# Nanobody substitutions against a bacterial ABM domain-containing protein

Target, a bacterial ABM domain-containing protein: MLVVLATITAQPDHAHAVRDVLSALAKTSRQDDGCEGYTLTQSADDPAVFVTVERWRDAAALEAHMNTPHIAKAFERAGGMLAAKPEIKQYTPVG

Starting nanobody, numbered sequentially: EVQLVESGGGLVQPGGSLRLSCAASGFTFSKYYMHWVRQAPGKGLEWIGRIDQDGNTKYAPSLKSLVTISRDNSKNTLYLQMNSLRAEDTATYYCVRFGYDPDTGPLPHWGQGTTVTVSS

Predicted complex (target, then binder):
Amino acid sequence: MLVVLATITAQPDHAHAVRDVLSALAKTSRQDDGCEGYTLTQSADDPAVFVTVERWRDAAALEAHMNTPHIAKAFERAGGMLAAKPEIKQYTPVG
Amino acid sequence: EVQLVESGGGLVQPGGSLRLSCAASGFTFSKYYMHWVRQAPGKGLEWIGRIDQDGNTKYAPSLKSLVTISRDNSKNTLYLQMNSLRAEDTATYYCVRFGYDPDTGPLPHWGQGTTVTVSS
């Protein structure tokens, strides 16, 4: 099982719109084959910073997810409202 | 290793045209969505458009009449044709691939960018 943390930083005036895009993405992504969890979180310190906490069965499932139409659509909708490139990192559960 | 290398940027006059290229290596290019994104100096990112595995395109509504994205899978190359260029099109242009790489995981791959300057 793989854990993914994706950090999405919105431009300050676009935080609400980016949240809406990421919420829709989370709802759709939970139904992708091999998705075992997908939670959108917002930073307690900075309302423009979001982290998705994702659980994927394996690398093949994650690769398929990243190449879906709904990932492309999320980037289409939110890409112009970001302050920085998305940071997406994977982890192996240890406890 | 996945690599994306943009080229074709430079100085262009308003009203001119320019074609950017993105040379892809280290993955099966034909199996991936590809995106074009730009960033003007001091501004946020702007999504330009994308092309899917079958060559179907989608564009930002504001750019739809000004840009064309294409791909040549035999050359592993993505293209961005831009027409009727304006000063506001001055930016660094990136190609982007979402996917997975064993070395970097799900981190999206961005090229280094190619800079377009539209000046009069």

All structures and outcomes here are computed predictions, untested by experiment.

## Trial 1: K31L/Y32Q/H35W/L107V

In the binder's CDR1, K31 and Y32 contact target N67, Y32 hydrogen-bonds to target E63, and H35 rests on target A72 and F75. In CDR3, L107 grazes the target's P86–I88 stretch. The substitutions are predicted to weaken binding greatly, so the starting design remains the template, the best design so far. The variant cannot be placed reliably, leaving the cause unknown.

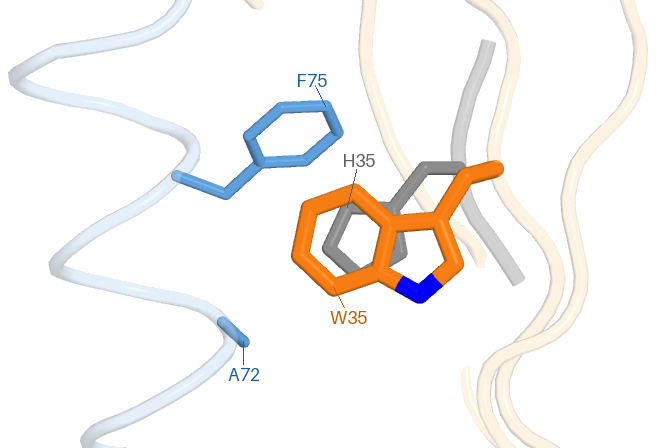
H35W beside target A72 and F75, with the old side chain gray, the new one orange and target residues blue. The close-ups each come from a single predicted structure, whose polar contacts are dashed; the text goes by what most predictions agree on, which may be fewer bonds.

## Trial 2: Q53L/F98I/P106L/L107I

Binder F98 lies against target M66, I71 and F75, and binder P106 against target V4, L62, I88 and Q90. Q53 and L107 make only marginal contact. The predicted loss is large. Binder I98 keeps its partners and I107 reaches target L62, M66 and I88, but binder L53 and L106 make no lasting contact. Losing the proline's packing may contribute.

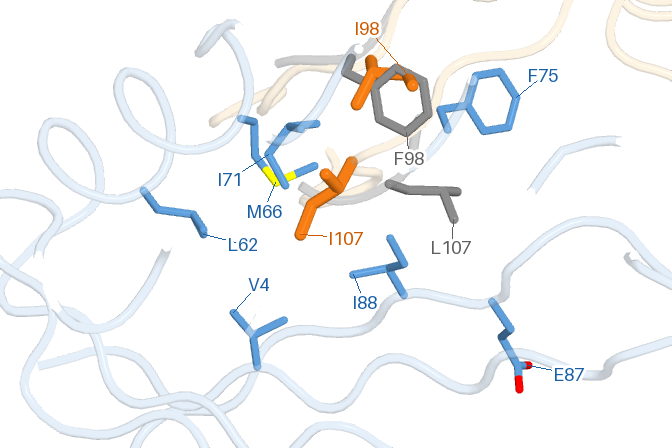
F98I and L107I among target L62, M66, I71, F75 and I88.

## Trial 3: Y32E/G99F/P106Y/P108F

Binder Y32 contacts target E63 and N67, G99 skims target M66, and both prolines touch target I88. This variant is predicted to bind far worse. No reliable pose emerges, though replacing a glycine and two prolines with aromatics could distort CDR3.

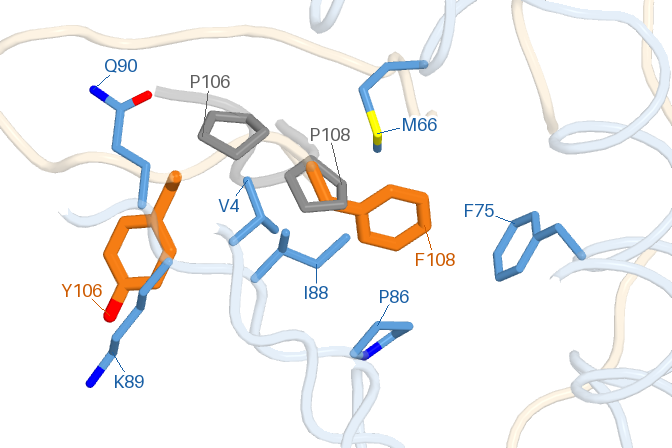
P106Y and P108F, overlaid on the template's pose, near target V4, M66, F75 and I88.

## Trial 4: K58R

K58, in the binder's CDR2, forms a salt bridge with E76 on a target helix. Arginine is expected to help, and it joins the template. R58 makes the same contacts, so they do not explain the gain, although its broad guanidinium group may pair better with the carboxylate.

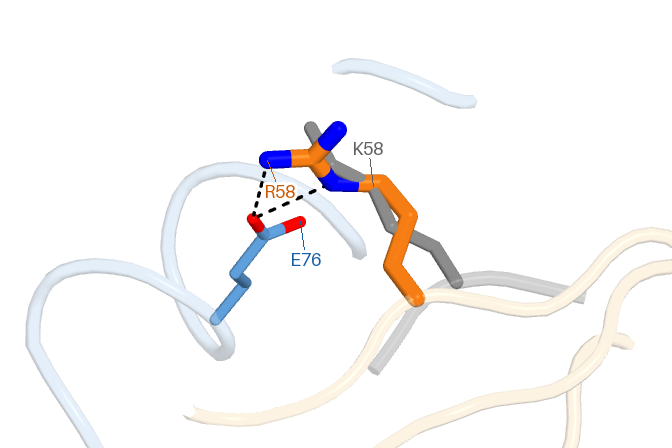
K58R beside target E76.

## Trial 5: R58H

Binder R58 pairs with target E76. With histidine, predicted binding is about unchanged, and the template keeps arginine. H58 hardly reaches the glutamate, but binder R50 takes up the salt bridge, which may compensate.

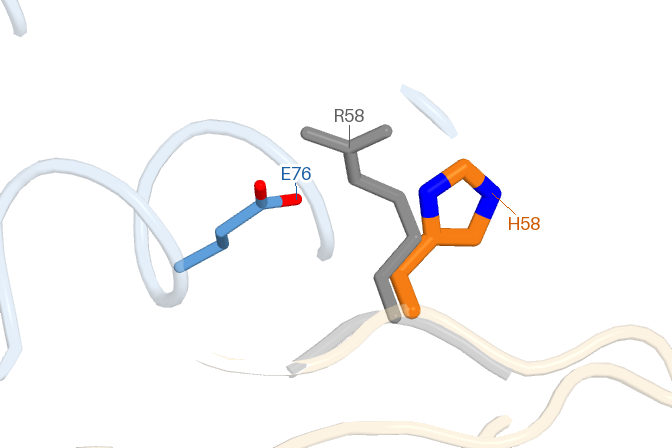
R58H beside target E76.

## Trial 6: P108E

P108, in the binder's CDR3, sits against I88 on a target strand. The result is a predicted gain, and E108 is carried forward. It lies along target P86, E87 and I88 and hydrogen-bonds to the I88 backbone, plausibly securing the loop to the strand. Elsewhere, binder R50 pairs with target E76, while binder P106 leaves target L62 and I88.

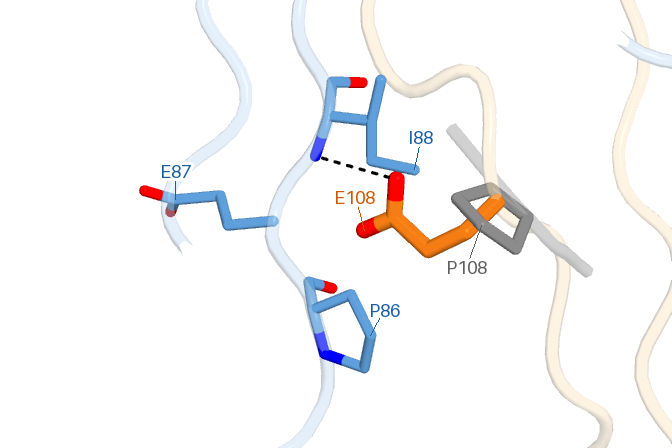
P108E along target P86, E87 and I88.

## Trial 7: Q53H/F98M/D101M/E108L

Binder Q53 brushes target N67, and F98 now meets target M66, I71, F75 and I88. Binder D101 and E108 hydrogen-bond to target Q90 and I88, respectively. The combination is expected to hurt badly. Binder H53 and M101 lack stable partners, M98 keeps only target I71 and F75, and L108 only target P86. Thinner packing and lost hydrogen bonds to the strand probably both matter.

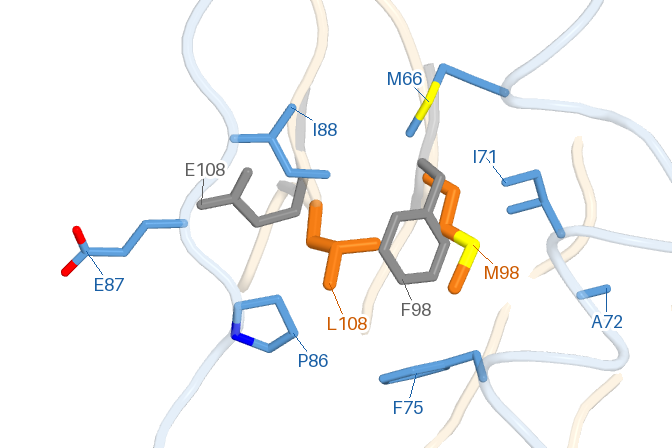
F98M and E108L near target M66, I71, F75, P86 and I88.

## Trial 8: Y32L

Binder Y32 leans on target E63 and N67 and hydrogen-bonds to E63. Leucine is predicted to weaken binding. It merely grazes target N67, suggesting that this polar patch needs a side chain able to donate a hydrogen bond.

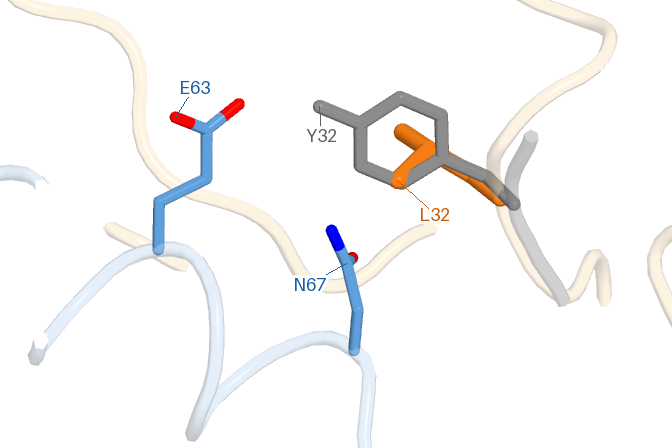
Y32L beside target E63 and N67.

## Trial 9: H35A/R50A/D101K/L107Y

Binder H35 and R50 together cover target A72, F75 and E76, and the D101 backbone bonds to target Q90. Binder L107 now nestles among target V4, L62, M66 and I88. A large predicted loss follows. Binder A35, A50 and K101 all disengage, and Y107 only skims target I88. The alanines are probably too short, and tyrosine may be too bulky, but neither effect is isolated.

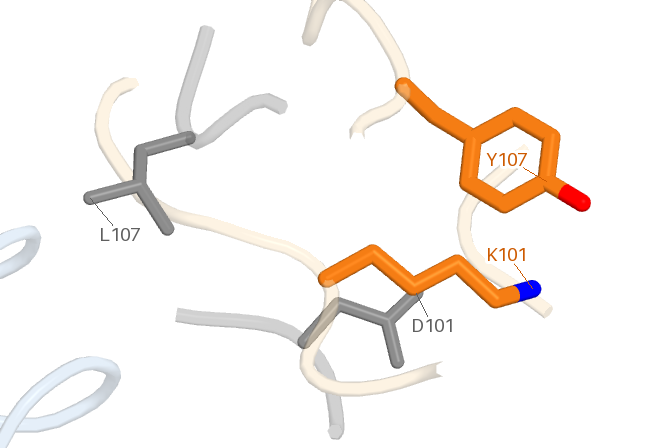
L107Y and D101K, with the old binder overlaid on the new pose and no target residue close enough to draw.

## Trial 10: F98M

Binder F98 occupies the hydrophobic patch of target M66, I71, F75 and I88. The methionine variant is predicted to bind much worse. M98 loses target I88, and binder T104 and G105 lose their backbone bonds to target Q90. The rigid ring may both fill the patch and brace CDR3.

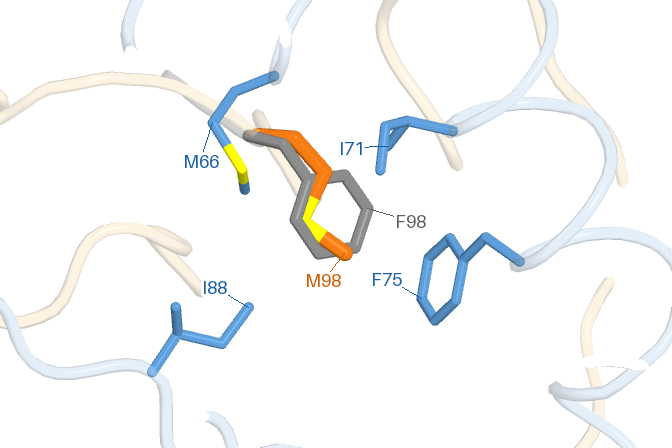
F98M among target M66, I71, F75 and I88.

## Trial 11: L107I

Binder L107 touches target V4, L62, M66 and I88, and pairs backbone to backbone with I88. Its isomer is expected to hurt. I107 keeps that bond but loses target L62, and binder T104 and G105 release target Q90. Branching nearer the backbone seems to fit this site less well.

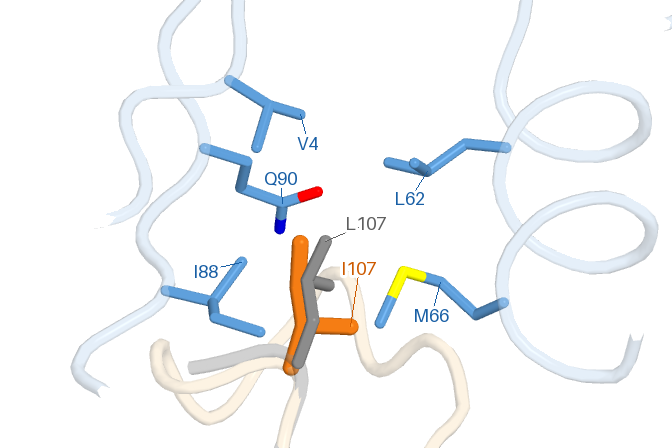
L107I among target V4, L62, M66, I88 and Q90.

## Trial 12: Y33T

Binder Y33 covers target P69 and A72, and its backbone bonds to target N67. Threonine makes little predicted difference and is not kept. T33 only brushes target N67 and A72, so the ring appears dispensable. The bonds from binder T104 and G105 to target Q90 vanish here too, so their loss alone is unlikely to explain earlier outcomes.

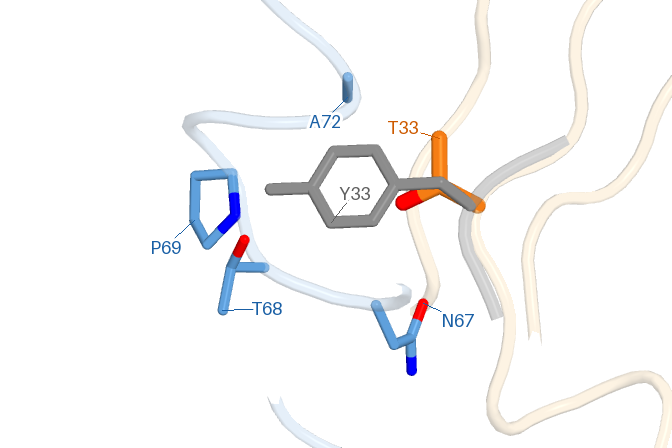
Y33T beside target N67, T68, P69 and A72.

## Trial 13: F98Y

The ring of binder F98 contacts target M66, I71, F75 and I88. Adding a hydroxyl is predicted to weaken binding sharply. Y98 loses target I71, and binder Y32 slips off target N67. The nonpolar site probably accommodates the hydroxyl poorly.

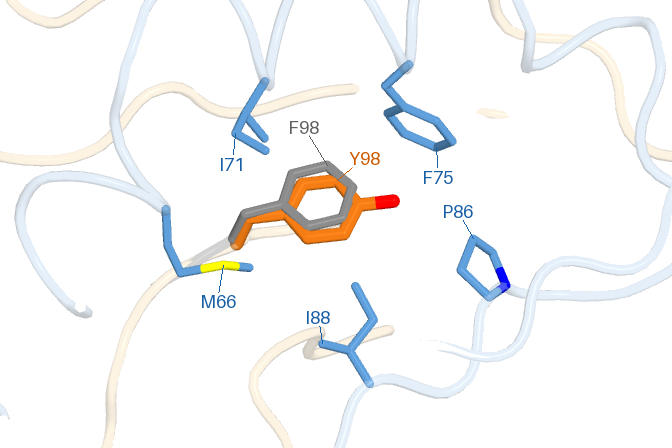
F98Y among target M66, I71, F75, P86 and I88.

## Trial 14: N56D/Y100L/G105T/P106N

Binder N56 has no stable partner, while Y100 spans target A59, L62, E63 and Q90. The binder's G105 backbone bonds to target Q90, and P106 grazes target I88. This variant is predicted to bind better and becomes the template. Binder L100 keeps target A59, L62 and E63, T105 preserves the backbone bond, and N106 settles against target K89. Binder D56 makes no lasting contact, and R50 leaves target A72 and E76. The added strand contact may help, but no substitution can be credited alone.

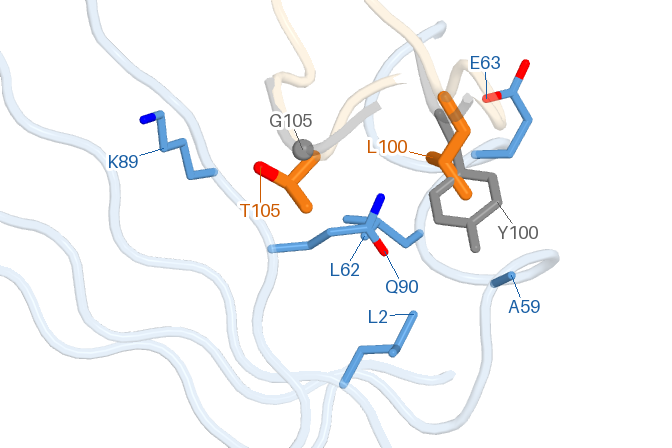
Y100L and G105T near target A59, L62, E63, K89 and Q90.

## Trial 15: R97N/L100Y/N106W/L107W

Binder R97 forms a salt bridge with target E63, which L100 also touches. Binder N106 meets target K89, and L107 fills its hydrophobic site. Together the substitutions bring a large predicted loss. Binder N97 loses the bridge, Y100 touches only target Q90, and W106 stays on target K89. Binder W107 gives up target V4 while reaching E63 and Q90. The missing charge pair and extra bulk are plausible causes.

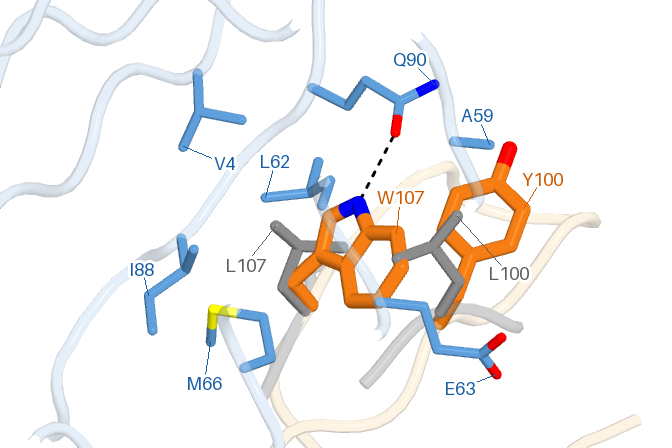
L107W and L100Y among target V4, L62, E63, M66, I88 and Q90.

## Trial 16: K31G/Y32H/Y33F/F98W

Binder K31, Y32 and Y33 line target E63, N67, P69 and A72, while F98 fills the neighboring hydrophobic patch. The set is expected to hurt and is not kept. The new CDR1 residues retain their hydrogen bonds, and W98 keeps all of phenylalanine's partners. However, binder H32 no longer packs against target E63 and N67, nor binder E108 against target I88, and binder W47 loses its backbone bond to target G79. The larger ring at 98 may displace nearby contacts.

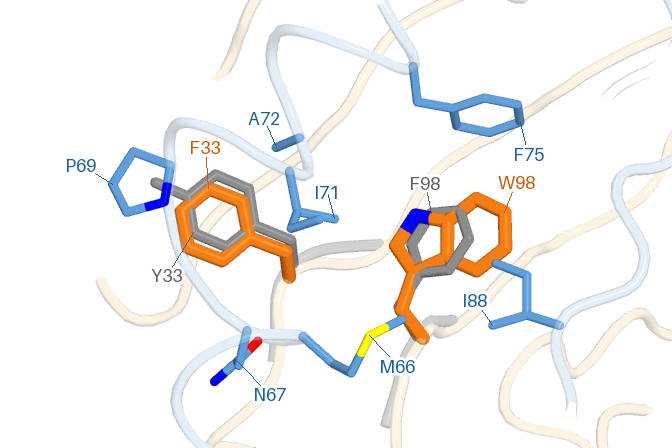
F98W and Y33F near target M66, N67, P69, I71 and F75.

## The design with N56D/K58R/Y100L/G105T/P106N/P108E

The best design combines trials 4, 6 and 14 and is predicted to bind far better than the start, in a confidently modelled complex.

Final sequence: EVQLVESGGGLVQPGGSLRLSCAASGFTFSKYYMHWVRQAPGKGLEWIGRIDQDGDTRYAPSLKSLVTISRDNSKNTLYLQMNSLRAEDTATYYCVRFGLDPDTTNLEHWGQGTTVTVSS

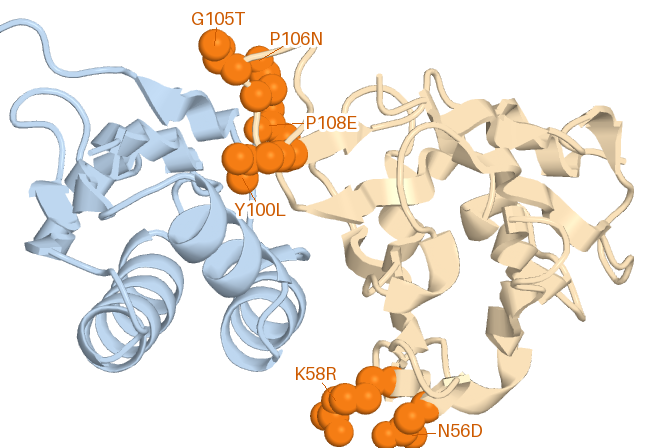
The whole final complex, with the target pale blue, the binder pale orange and side chains that differ from the start as orange spheres.

## What this target wants from a binder

The predictions favor a CDR3 that fits closely into the hydrophobic surface between the target's helices and strands. Binder position 98 prefers phenylalanine against target M66, I71, F75 and I88, and position 107 prefers leucine against target V4, L62, M66 and I88. Glutamate at binder 108 adds a hydrogen bond to the strand. Binder L100, T105 and N106 are supported only as a group with D56.

Around this core, the predictions favor tyrosine at binder 32, facing target E63, and arginine over lysine at 58, facing target E76, where histidine does about as well as arginine. Binder R97 also pairs with target E63, though it is never varied alone. Binder framework residues V37, W47 and W110 contact target F75, but their contribution is untested. Binder position 33 tolerates threonine.

The clearest substitutions to avoid are F98M, F98Y, L107I and Y32L, each predicted to weaken binding by itself. Large aromatics at binder 106–108 also look unfavorable, although they appear only alongside other changes.